Student: The target is a TetR/AcrR family transcriptional regulator from Acidobacteriota.

Its sequence is: MPRTRKRPYRSVARERQAGDTRRRIVEATRRLLQSQGYAGMTIEAIARRAQVSAQTVFAVFKSKTGILTALLDETAFSSEYEDAVQRALSATDPETRLRLAAPIARQIHDAQNATFDLLRGAGVVAPELAKLERQREGLRYERQERMIISLRDAGRLRPELEYGTARDIFWMLTGGDVYRMLVRERGWPSQKYQDWLADTLVRSLLRLARPSRLRSRRSK

The starting minibinder is: SEEERRRAAETRESMEFFIGLSGGNPLELIKYIVKYGINQPLSEAEREVLREIIRELFRESDSALQEEIRAYLRSVASSSSSALSSLLSLD

Every structure and binding outcome here is a computer prediction, and none is measured.

The first step edits the binder from F to L at position 18 and G to S at position 20. What happens?

Tutor: The pair scores below the starting design, which stays. L18 touches target V85 and L89 as F18 does, while S20 keeps the backbone hydrogen bond to target Q144 and also presses against Q144 and M147. Leucine may cover its patch less fully, or serine may crowd a tight spot, but their effects cannot be separated.

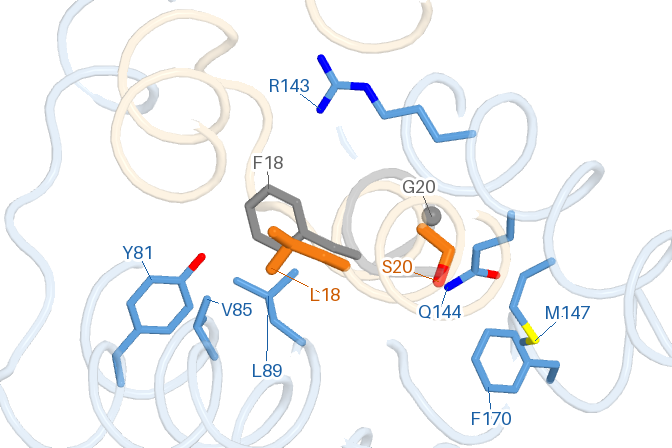
F to L at position 18 and G to S at position 20, with old side chains gray, new ones orange, and target residues including V85, L89, Q144 and M147 blue. Only one of the repeated predictions is pictured each time, with dashes for its possible hydrogen bonds; the text counts only contacts that most of the models share.

Student: What about E to L at position 10 with G to D at position 23?

Tutor: That scores far below the start and is dropped. L10 all but loses touch with target T92. D23 gains contact with target I108 and a hydrogen bond to Q112, but binder G20 loses its bond to target Q144. A charge beside nonpolar I108, or the loss of a flexible loop glycine, could be costly, though either edit may be responsible.

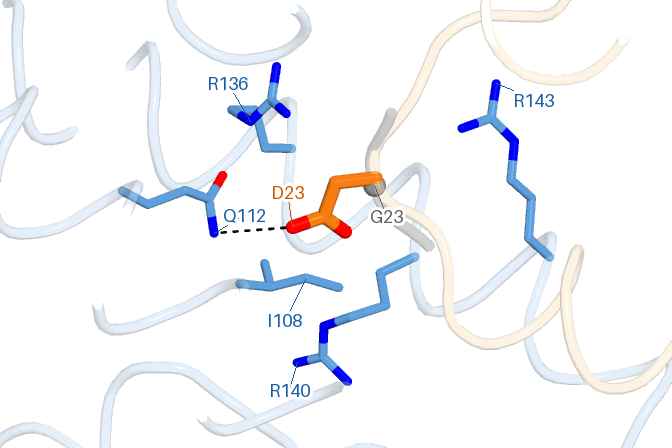
G to D at position 23, with target I108, Q112 and R136.

Student: And L to Y at position 29?

Tutor: It also scores far below the start, so leucine stays. Tyrosine leans on target R143, which leucine only grazes. Meanwhile binder I19 loses contact with R143, and binder G20 its hydrogen bond to target Q144. The larger ring seems to dislodge part of the binder's first helix.

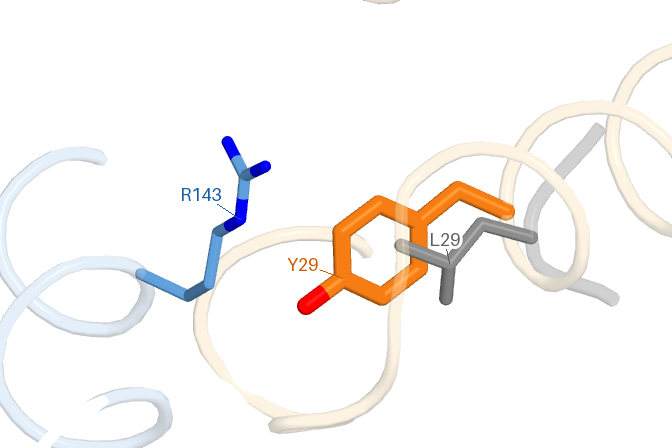
L to Y at position 29, with target R143.

Student: How does E to D at position 13 fare?

Tutor: It scores about level with the start and is not kept. The shorter acid trades a salt bridge with target R97 for a hydrogen bond to S150, which may roughly compensate.

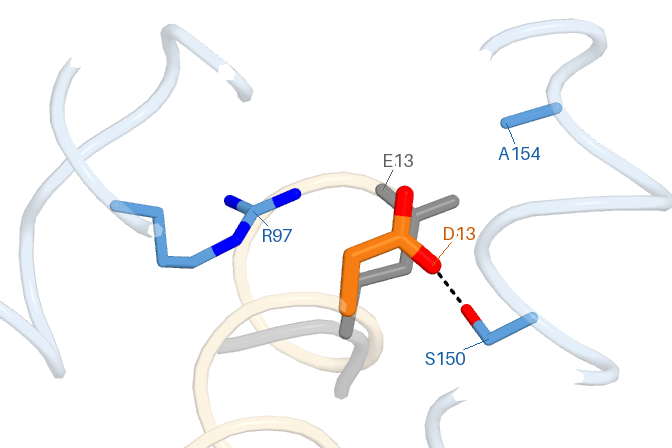
E to D at position 13, with target R97 and S150.

Student: And the same edit nearby, E to D at position 16?

Tutor: Again it scores about level, and the start remains the best design so far. D16 still touches target R146 but loses the salt bridge. Binder E56 picks one up with that arginine, perhaps covering the loss.

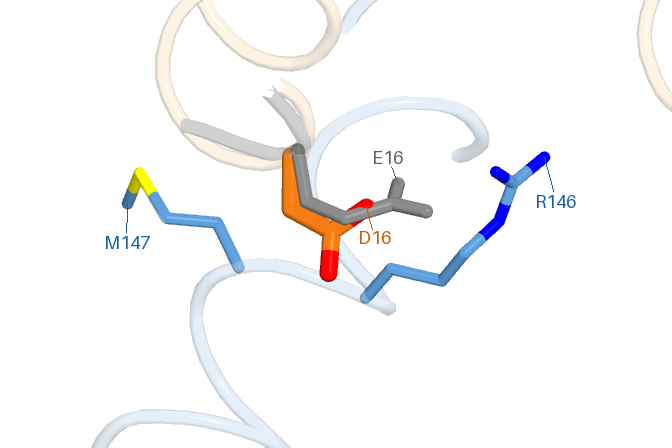
E to D at position 16, with target R146 and M147.

Student: The next step pairs Y to Q at position 32 with I to T at position 53. How does it do?

Tutor: It scores above the start, and both edits are carried forward. In the binder's second helix, Y32 lies against target Y81, E82 and V85. Glutamine keeps the V85 contact and adds hydrogen bonding to target Q86. Position 53 has no lasting target contact before or after, so Q32 offers the more visible explanation, but neither edit is tried alone.

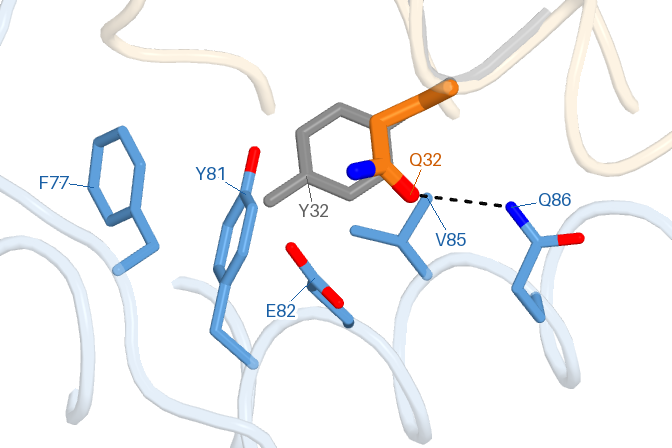
Y to Q at position 32, with target Y81, E82, V85 and Q86.

Student: What comes of F to Y at position 17 with A to M at position 64?

Tutor: This scores below the best design so far and is set aside. F17 nestles among target R97, L98, M147 and L151, and tyrosine loses both leucines. M64 adds contacts with target T21 and R22. A hydroxyl may be unwelcome in the largely nonpolar pocket around binder position 17, although the methionine could also matter.

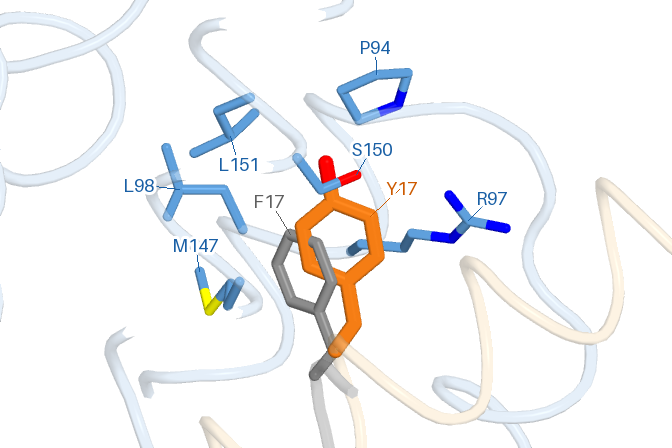
F to Y at position 17, with target R97, L98, M147 and L151.

Student: And F to H at position 17 with L to M at position 65?

Tutor: The result scores far below the best design so far, so neither stays. Histidine also loses target L98 and L151, while either residue at binder position 65 only brushes target R22. Both replacements of F17 are more polar and shed the same contacts, suggesting a need for a hydrophobic ring, though each comes with a second edit.

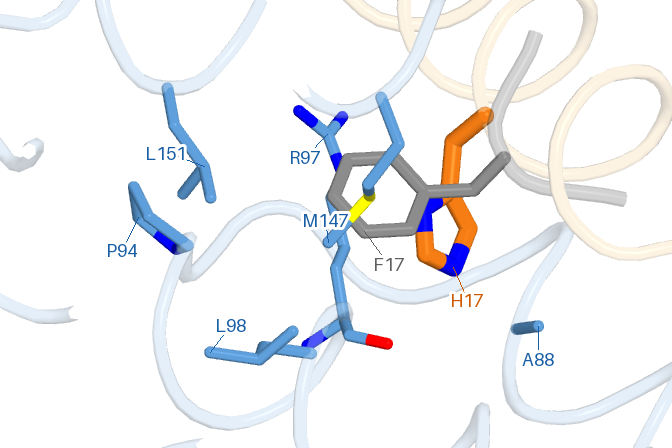
F to H at position 17, with target R97, L98, M147 and L151.

Student: How about K to Y at position 35 with E to Q at position 60?

Tutor: They score about even with the best design so far and are not adopted. Tyrosine gives up the salt bridge to target E82 but still touches Q86, and position 60 has no steady partner either way. Binder E28 gains contact with target F77, so the bridge may be dispensable or its loss offset.

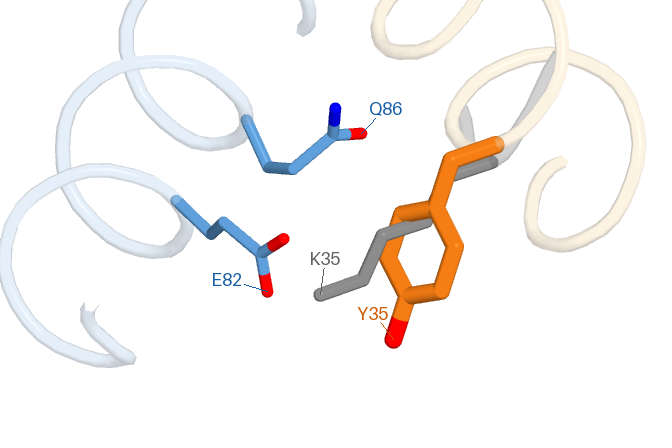
K to Y at position 35, with target E82 and Q86.

Student: What does E to M at position 68 do?

Tutor: It scores on a par with the best design so far, which stands. Methionine rests against target G19 and R22 as glutamate does, without the salt bridge to R22. That charge pair apparently adds little.

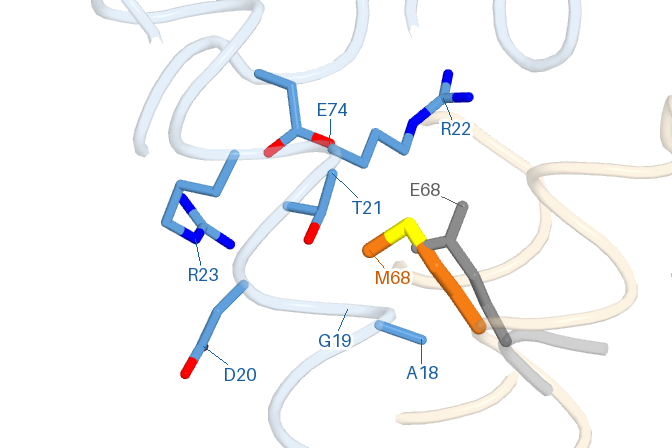
E to M at position 68, with target G19 and R22.

Student: And S to D at position 14?

Tutor: That step scores far below the best design so far and is discarded. Serine tucks against target L89 and hydrogen bonds to R97 and the backbone of L89 and A91. Aspartate replaces all this with a salt bridge to R97, while binder E13 loses its own. A larger, charged group probably fits poorly so close to the target's backbone.

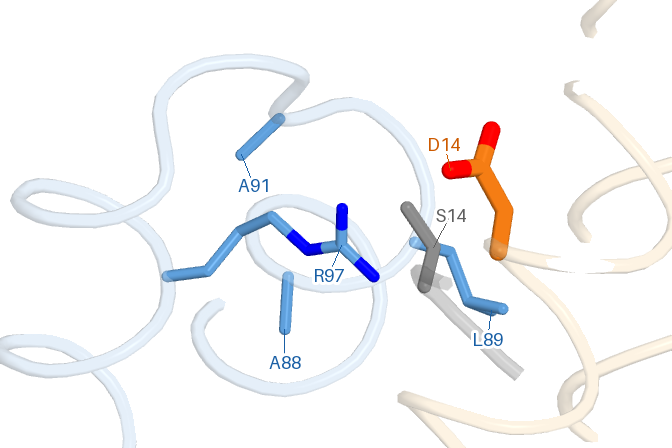
S to D at position 14, with target L89, A91 and R97.

Student: What about D to W at position 62?

Tutor: It scores far below the best design so far, so aspartate stays. D62, in a binder loop, forms a salt bridge with target R22, which tryptophan cannot make. The variant cannot be placed reliably on the target, so its contacts offer no explanation.

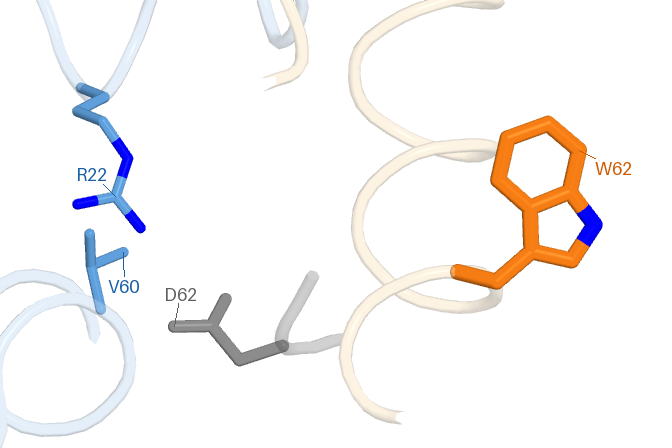
D to W at position 62, overlaid on the earlier design's pose, with target R22 and V60.

Student: How does S to H at position 22 fare?

Tutor: This edit scores above the best design so far and is carried forward. The loop residue keeps its backbone hydrogen bond to target R143, and its new ring reaches target Y81 and I108, hydrogen bonding to Y81. Histidine likely fills space that serine leaves empty while giving the tyrosine a polar partner.

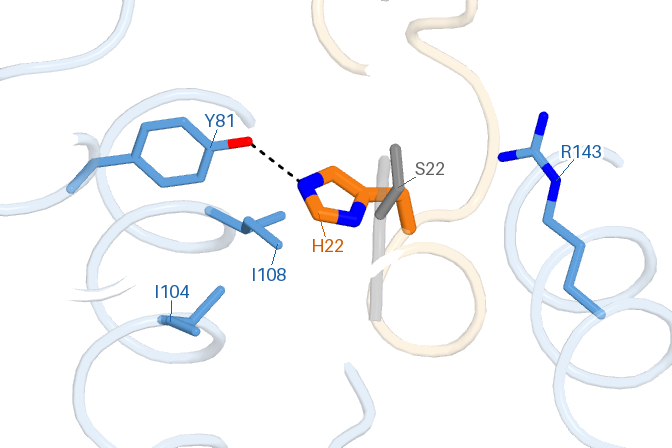
S to H at position 22, with target Y81, I108 and R143.

Student: And S to A at position 14?

Tutor: Alanine scores about level with the best design so far, and serine is retained. The hydrogen bond to the backbone of target L89 goes, but contact with L89 remains. Set beside the aspartate result, this suggests that being small and uncharged matters more here than the bond.

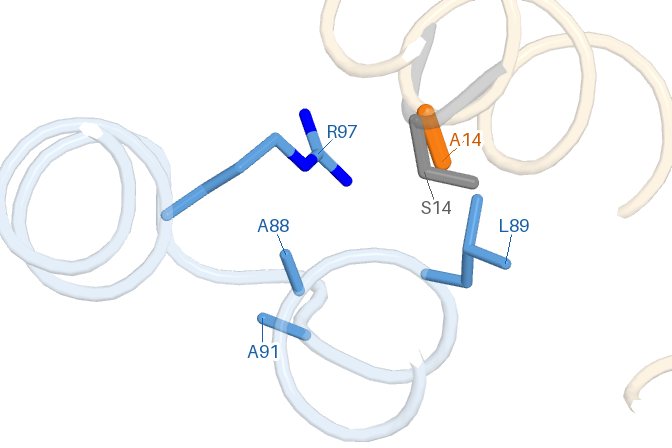
S to A at position 14, with target A88, L89 and A91.

Student: What about E to D at position 10 with Y to F at position 36?

Tutor: Together they score about the same as the best design so far and are not kept. D10 still touches target T92. F36 still lies against target L89 and S90 without the hydrogen bond to L89's backbone, so the ring seems more useful than its hydroxyl.

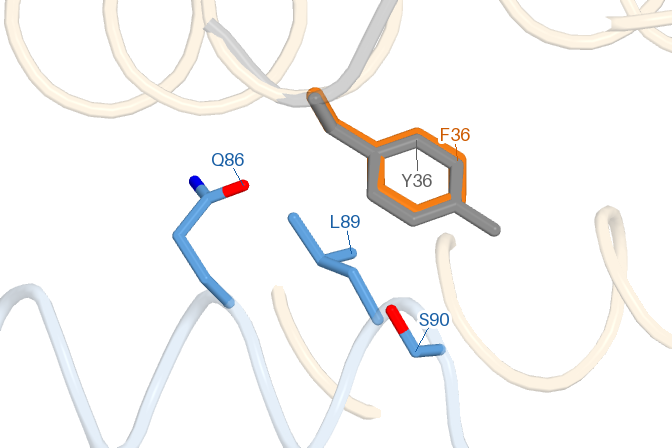
Y to F at position 36, with target L89 and S90.

Student: Which design is best overall?

Tutor: The one carrying S to H at position 22, Y to Q at position 32 and I to T at position 53. It scores far above the start, with a confidently predicted interface.

Its sequence is: SEEERRRAAETRESMEFFIGLHGGNPLELIKQIVKYGINQPLSEAEREVLRETIRELFRESDSALQEEIRAYLRSVASSSSSALSSLLSLD

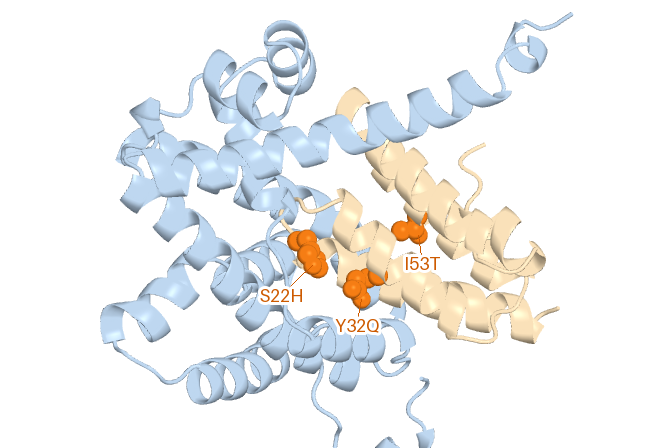
The whole final complex, with the target pale blue, the binder pale orange and the side chains that differ from the start as orange spheres.

Student: So what does this target want from a binder?

Tutor: The predictions favor a hydrophobic face on the binder's first helix, with F17 against target L98 and M147, F18 over target V85 and L89, and the unedited L21 beside target I104 and F170. They favor a small, neutral residue at binder position 14, histidine at 22 to reach target Y81 and I108, and Q32 beside target Q86, supported only together with binder T53. Individual salt bridges from binder positions 13, 16, 35 and 68 look negotiable.

On the binder, they argue against aspartate at 14, tyrosine at 29 and tryptophan at 62. Less certainly, because those edits come in pairs, they also discourage polar rings at 17 and replacing the glycines at 20 and 23.